Designing a nanobody against a molybdopterin synthase sulfur carrier subunit

A protein surface that mixes exposed hydrophobic side chains with charged ones poses an awkward problem: a binder has to cover the former without leaving the latter stripped of water and unpaired. The site here, formed by helices and loops of the molybdopterin synthase sulfur carrier subunit from Nitrosomonadales, is such a surface.

The target sequence: MQIKILYFGRPSENLKLSDEMVEVPSDISTLSELLAWLRLRGDNWAQELTEARVRCAINQEFSAWTAEIRDKDEVALFSPISGG

The starting nanobody, 120 residues long: QLQLVESGGGLVQPGGSLRLSCEASGFLSFFLFSGWYRQAPGKQRELVAYITRGGYTYYADSVKGRFTISRDNAKNTVYLQMNSLRPEDTAIYYCAKDYVDDGGGSYQYWGKGTPVTVSS

A model of the two together, with the target as the first chain:
């Protein structure tokens, strides 16, 4: 399945990437599984893309990590609003 | 307790072959990913290959065509066949497995590593 991933805030800054199109293995069906898959890319990805450090949205709607992703979805990964 | 045990490392000449094994004690078929990483002295750990639960495979460009990841679910074991080995393949090779539970929690398990030295 093909999706677009958007990165905002600290994930975008630390991974040096604002967006990408990805071909996701068919075994991956939820946001938590997508996050685990992205962490395989390297230590920097593993440090930044954890459920504790980022929030997610599918097609501009805040979503639970158990939410399913579908072909052509736009997934945003972002830091919580800074103040902390 | 889940434990990952690597084996099959050692000293080999350039052009030689090794087969690494990673056996998991405990639960078998629910890992989302099983894979191999390597770390050479003074370098960052890098992903070498992984295989998904459904059999999708990935290889780093530096090993494509030379390395093959496979698994035997009955033995709860993942293999890395390494052919045409080069001195730059020298590293400690680590097995890792990833699990994601029904509530969206994710867990990664690592072996202790098995050293591979490619030298004449």
């Amino acid at each position: 399945m093909q999706i677009k991933i958007l990165y905002f805030g600290r994930p975008s800054e630390n991974l040096k990437l604002s967006d990408e199109m990805v071909e996701v293995p068919s075994d991956i069906s939820t946001l938590s599984e997508l996050l685990a898959w992205l962490r395989l890319r390297g230590d920097n990805w593993a440090q930044e893309l954890t459920e504790a450090r980022v929030r997610c949205a599918i097609n501009q709607e805040f979503s639970a990590w158990t939410a399913e992703i579908r072909d052509k979805d736009e997934v945003a990964l972002f830091s919580p609003i800074s103040g902390g | 307790q889940l434990q990952l045990v690597e084996s099959g490392g050692g000293l080999v000449q350039p052009g030689g072959s090794l087969r690494l094994s990673c056996e998991a004690s405990g639960f078998l078929s629910f890992f989302l990913f099983s894979g191999w990483y390597r770390q050479a002295p003074g370098k960052q750990r890098e992903l070498v290959a992984y295989i998904t639960r459904g059999g999708y495979t990935y290889y780093a460009d530096s090993v494509k065509g030379r390395f093959t990841i496979s698994r035997d679910n009955a033995k709860n074991t993942v293999y890395l066949q390494m052919n045409s080995l080069r001195p730059e393949d020298t590293a400690i090779y680590y097995c890792a497995k990833d699990y994601v539970d029904d509530g969206g929690g994710s867990y990664q398990y690592w072996g202790k590593g098995t050293p591979v030295t490619v030298s004449s």

Every structure and binding change here is predicted by computer, not measured. Numbering runs sequentially along each chain and follows no antibody scheme. Each step makes swaps in the template, meaning the best design so far, and they carry forward only if the variant beats it.

We begin with G55N/Q108Y, which would seem to leave predicted affinity lower. Neither this variant, altered in CDR2 and CDR3, nor the starting design can be placed reliably on the target, so no contacts explain the drop.

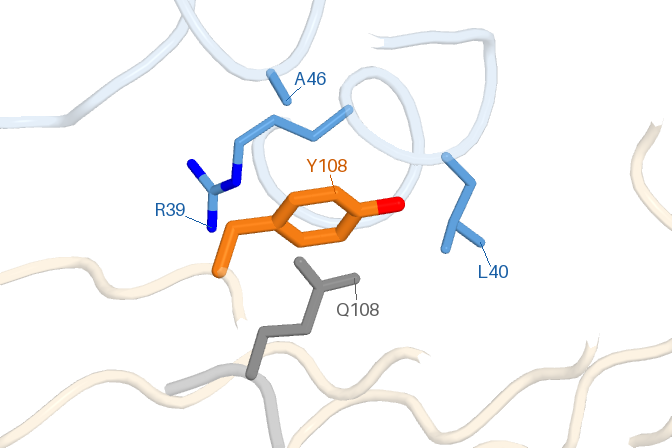
Q108Y near target R39, L40 and A46, with the old side chain gray, the new one orange and target residues blue. Throughout, dashed lines are the polar contacts of just the one model drawn; only those that persist from model to model count as bonds in the text.

The D98T/G105T variant is predicted to bind far more strongly and becomes the template. A defined complex now emerges, in which T98 of CDR3 grazes target A36 and L40 while T105 makes no lasting contact. Removing a carboxylate beside hydrophobic residues may help, as may restricting a glycine-rich loop, but the two effects cannot be separated.

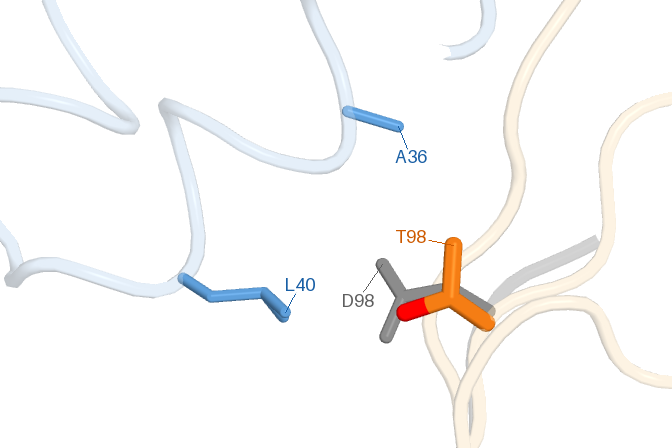
D98T beside target A36 and L40.

What F33Y/Y50W does, basically, is cut predicted binding sharply. In the template, F33 of CDR1 nestles among target I28, A36, W37 and L40, while Y50 of CDR2 hydrogen-bonds to target W37 and leans on L40. With both enlarged, the binder has no reliable placement, suggesting that this patch has little spare room.

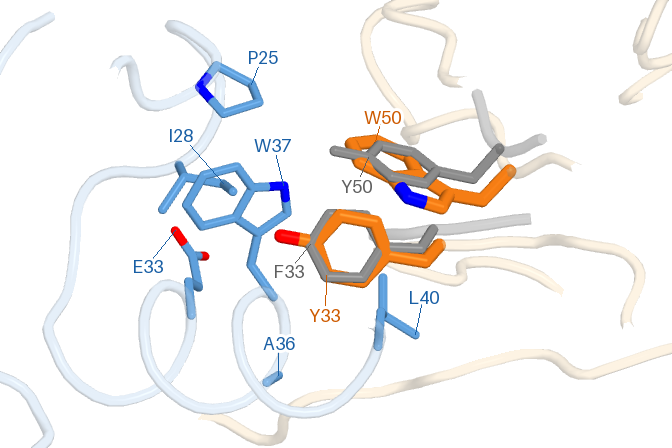
F33Y/Y50W with target I28, A36, W37 and L40.

Here Y56M/Q108D raises predicted binding, and both swaps join the template. In CDR2, M56 keeps the tyrosine's contact with target P25 and adds D27. In CDR3, where Q108 only brushed target L40, D108 forms a salt bridge with target R39. Binder S106 also gains hydrogen bonds to target E51, and binder L32 meets target I28, though binder V100 loses its packing against target E33. The charge pair is an attractive explanation, but either swap could contribute.

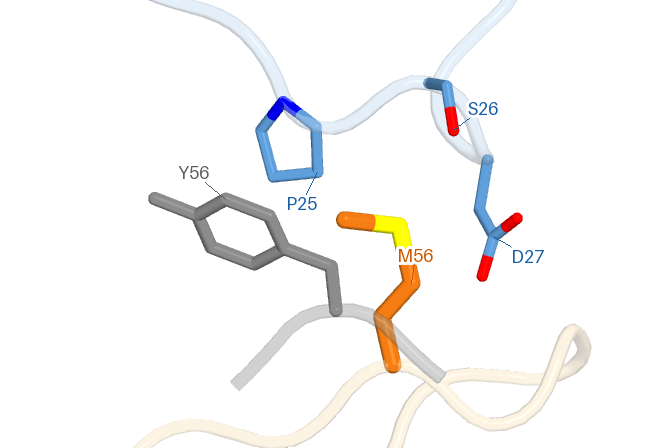
Y56M beside target P25, S26 and D27.

Applied to this template, R53K/G104R is predicted to be detrimental to binding. R53 in CDR2 makes a salt bridge with target E33 and a hydrogen bond to the backbone of target D27; the shorter lysine merely skims D27. R104 in CDR3 rests against target T66, apparently without making up for the lost guanidinium.

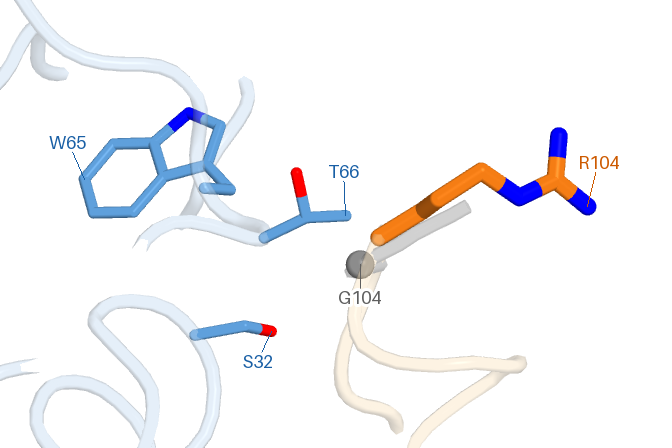
G104R with target S32, W65 and T66.

The verdict on Y50L/D102T is reduced predicted binding. Leucine lies against target W37 and L40 but cannot make the tyrosine's hydrogen bond, and the binder's framework Y37 loses its own bond to the backbone of target L40. Binder residue 102 hardly reaches target T66 either way, so I suspect position 50.

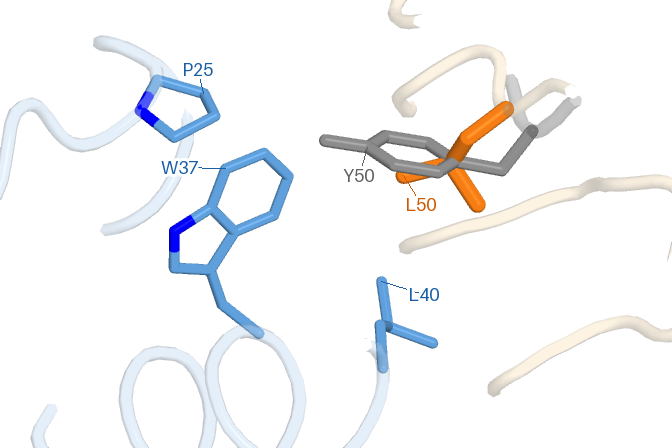
Y50L with target P25, W37 and L40.

It would seem that Y50M/G54E leaves predicted affinity far lower. The binder no longer settles into a dependable position. Methionine lacks the hydroxyl of Y50, and glutamate puts an acid where the backbone of binder G54 bonded to target D27, so charge repulsion may compound the loss.

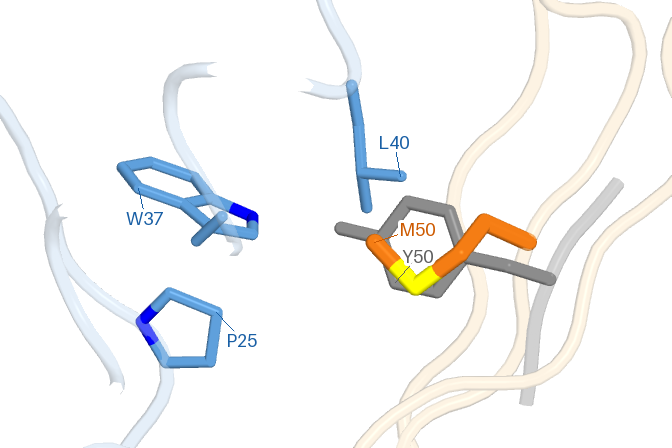
Y50M with target P25, W37 and L40.

The F33V/S106M variant is expected to bind less strongly than the template. Of the target patch that phenylalanine covered, valine reaches only L40. M106 trades serine's hydrogen bonds to target R39 and E51 for packing against those residues and target L35 and A36, which seemingly does not cover the losses.

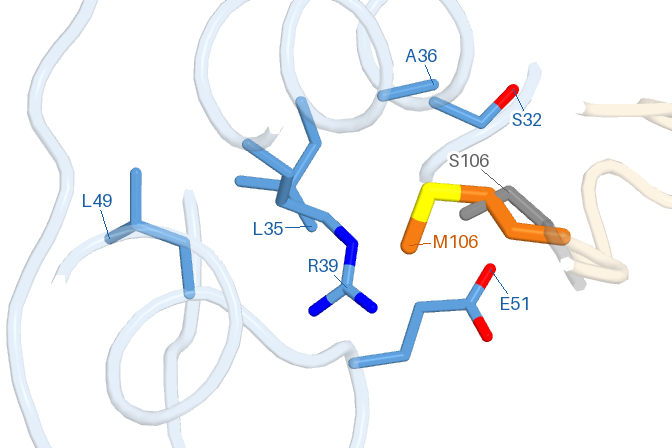
S106M among target L35, A36, R39 and E51.

What L32Y/Y50N does is greatly reduce modelled binding. No convincing complex remains. L32 in CDR1 fitted against target I28 and E33, where tyrosine may be too bulky, while asparagine is probably too short to do the work of Y50.

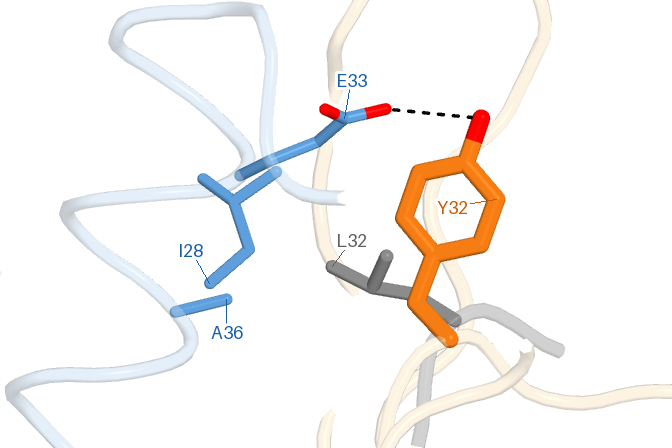
L32Y beside target I28, E33 and A36.

Here Y50H/T52N lowers predicted binding. Histidine keeps contact with target L40 but loses the bond to W37. N52 in CDR2 still hydrogen-bonds to target D27, though without threonine's packing. Binder Y37 and M56 also lose their respective holds on target L40 and P25, as if this whole side loosens.

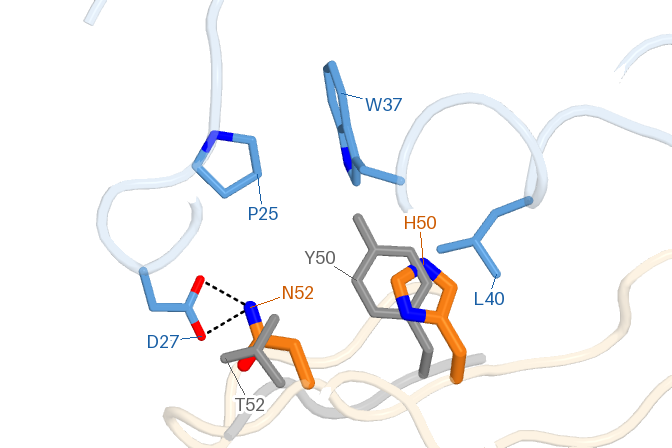
Y50H/T52N with target P25, D27, W37 and L40.

Applied to the template, F33L/D108Q is predicted to weaken binding. Leucine, like valine, retains only target L40, so hydrophobicity alone seems a poor substitute for the ring. Restoring glutamine at binder position 108 also removes the salt bridge with target R39, and either loss could matter.

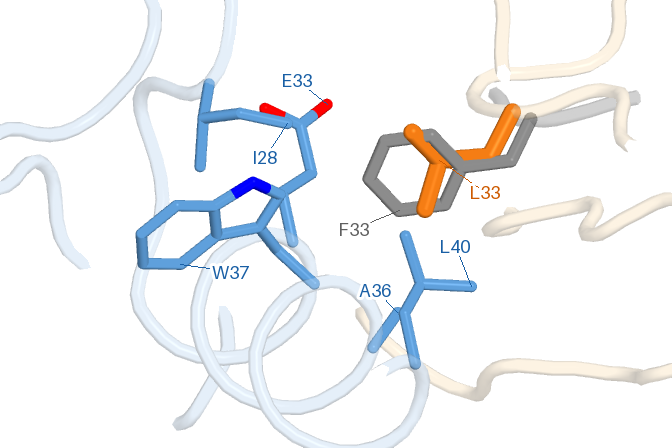
F33L facing target I28, A36, W37 and L40.

The verdict on R53N/S106Y is much weaker predicted binding. Neutral N53 gives up the salt bridge with target E33 and scarcely reaches D27. Y106 lies against target R39 and E51, keeping a hydrogen bond only to R39. The binder thus loses polar links to two target glutamates, a plausible cause.

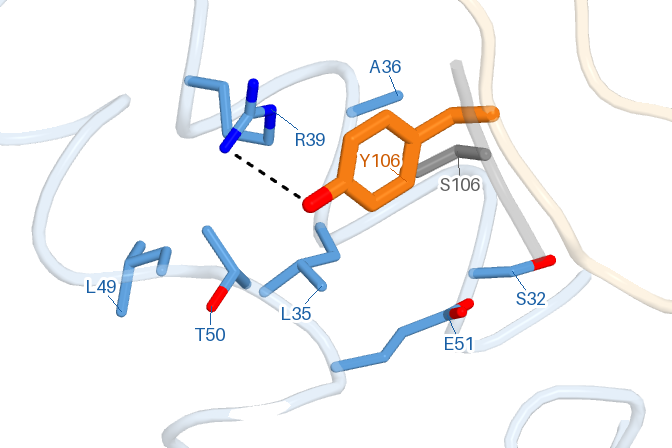
S106Y among target L35, A36, R39 and E51.

It would seem that F33H/S106R leaves computed affinity much lower. The binder sits differently, and neither new residue keeps a stable contact with the target. Histidine may be too polar for the hydrophobic patch, and arginine may be unwelcome near target R39.

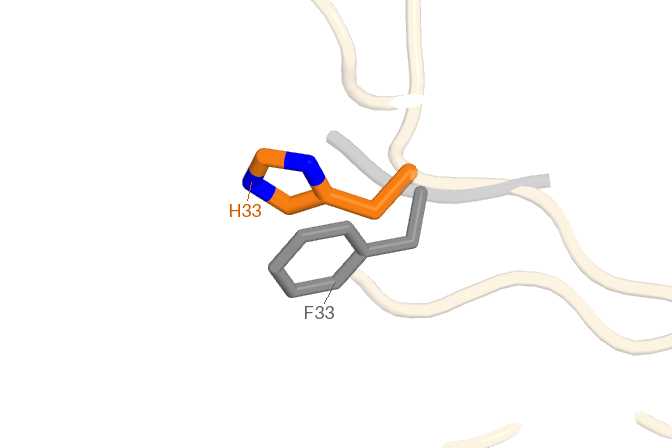
F33H, with the old binder laid onto the new pose and no target residue close enough to draw.

The F33V/G104S variant is predicted to bind far less strongly than the template. Valine again holds only target L40, while S104 meets target W65. The fall is larger than with F33V/S106M, so the partner swap matters: M106 may cushion the loss, or replacing G104 may deepen it.

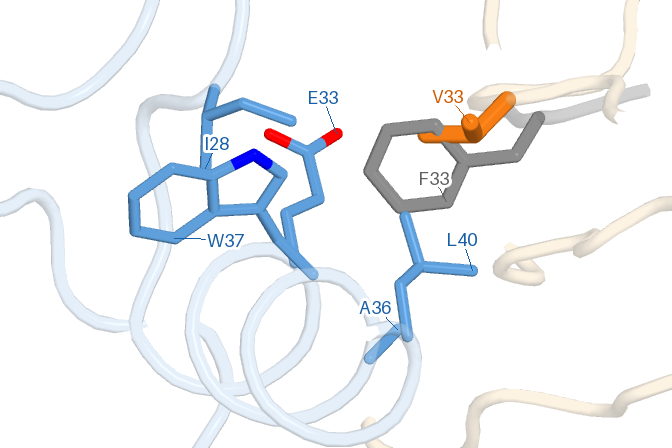
F33V facing target I28, A36, W37 and L40.

What F33Y/G103R does is reduce predicted binding severely. As with the earlier Y33 variant, the binder cannot be placed with confidence. G103 only grazed target T66, so I suspect the cost of burying a hydroxyl in the hydrophobic patch, although arginine could also disturb CDR3.

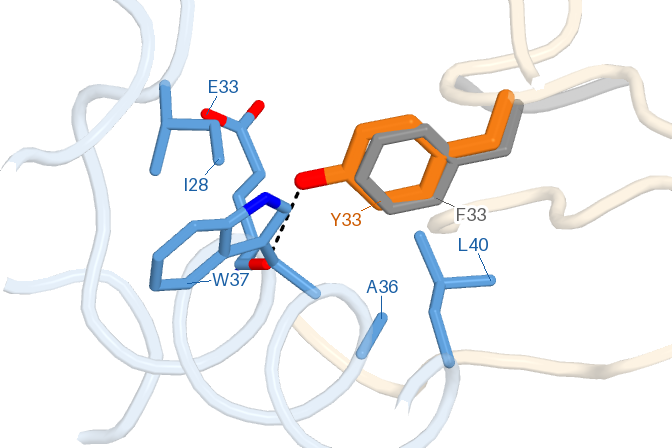
F33Y facing target I28, A36, W37 and L40.

Here F30D/S106L raises predicted binding, giving a new template. Leucine gives up serine's side-chain hydrogen bonds but keeps the backbone bond to target E51, and settles against target S32, L35, A36 and E51. That packing may outweigh the lost bonds, including one from binder R53 to the backbone of target D27. Residue 30 in CDR1 makes no persistent contact before or after, though an indirect contribution remains possible.

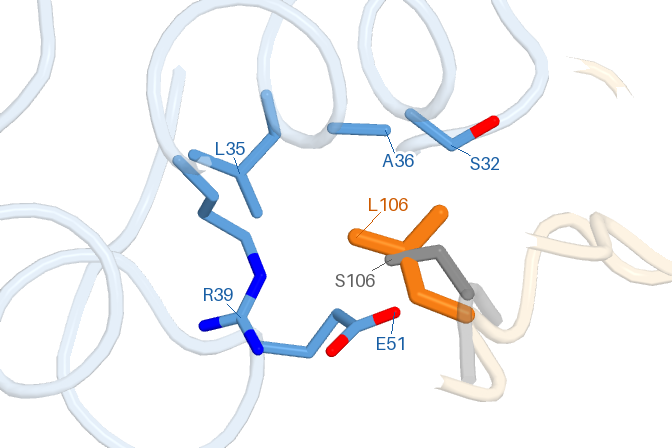
S106L among target S32, L35, A36, R39 and E51.

Applied to this template, Y50P/G104F is predicted to be highly detrimental to binding. Proline touches target W37 but loses the hydrogen bond and the L40 contact. F104 presses against target S32 and T66, while binder L106 loses target S32 and its backbone bond to E51, suggesting that the ring displaces the loop.

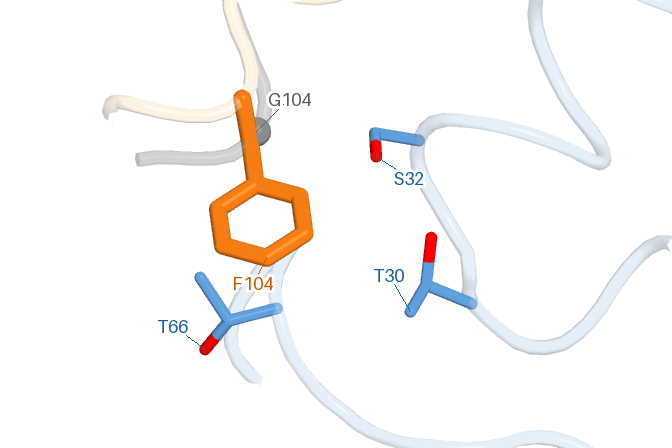
G104F with target T30, S32 and T66.

The verdict on V100Y/G104H is greatly reduced predicted binding. In CDR3, Y100 turns valine's glancing contacts with target S32 and E33 into real packing and adds a hydrogen bond to S32. Yet H104 only skims target E51, and binder L106 suffers the same losses as with F104. Again, the loop may need its glycine.

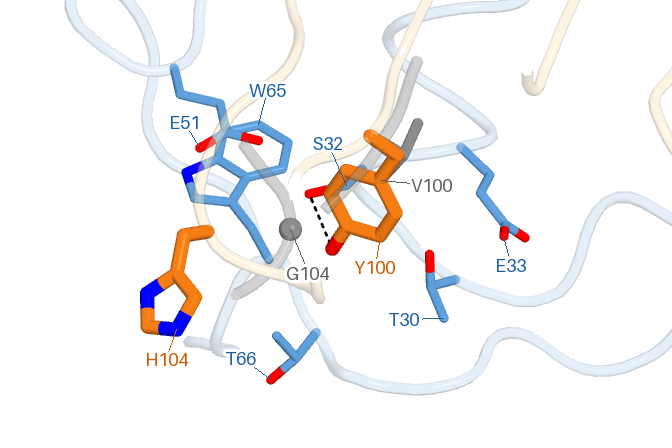
V100Y/G104H with target S32, E33, E51, W65 and T66.

The best design overall carries F30D/Y56M/D98T/G105T/S106L/Q108D. It is predicted to bind far better than the start, with moderate confidence in the modelled interface.

Its sequence: QLQLVESGGGLVQPGGSLRLSCEASGFLSDFLFSGWYRQAPGKQRELVAYITRGGMTYYADSVKGRFTISRDNAKNTVYLQMNSLRPEDTAIYYCAKTYVDDGGTLYDYWGKGTPVTVSS

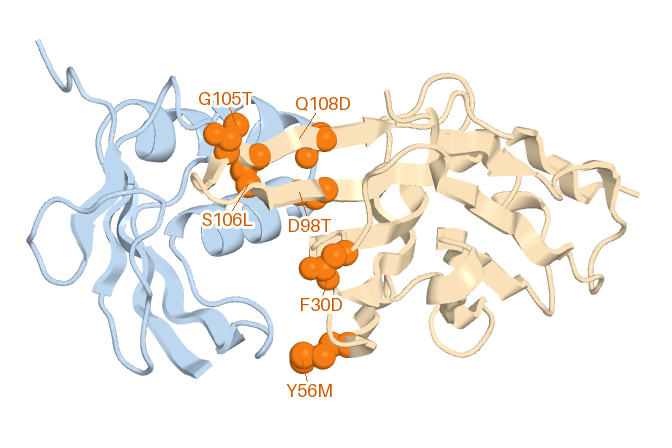
The final complex, with the target pale blue, the binder pale orange and side chains that differ from the start as orange spheres.

For this target, the predictions favor two particular aromatics at the center: binder F33 over target I28, A36, W37 and L40, and binder Y50 hydrogen-bonded to target W37. The binder's framework supports them, with Y37 and L47 engaging target L40. Around this core they favor complementary charges, pairing binder R53, D108 and R45 with target E33, R39 and D43 respectively, along with hydrogen bonds from binder T52 and the G54 backbone to target D27. Nonaromatic hydrophobic side chains suit the edges, with binder M56 on target P25 and S26 and binder L106 by target L35 and A36, and a neutral threonine is favored at binder position 98.

The changes to avoid appear to be a smaller or more polar side chain at binder position 33, replacements for Y50 or R53, an acid facing target D27, and any side chain at binder position 104. Since the swaps all come in pairs, each of these preferences is an inference, best supported at F33, Y50 and G104, where several different replacements all accompany weaker predicted binding.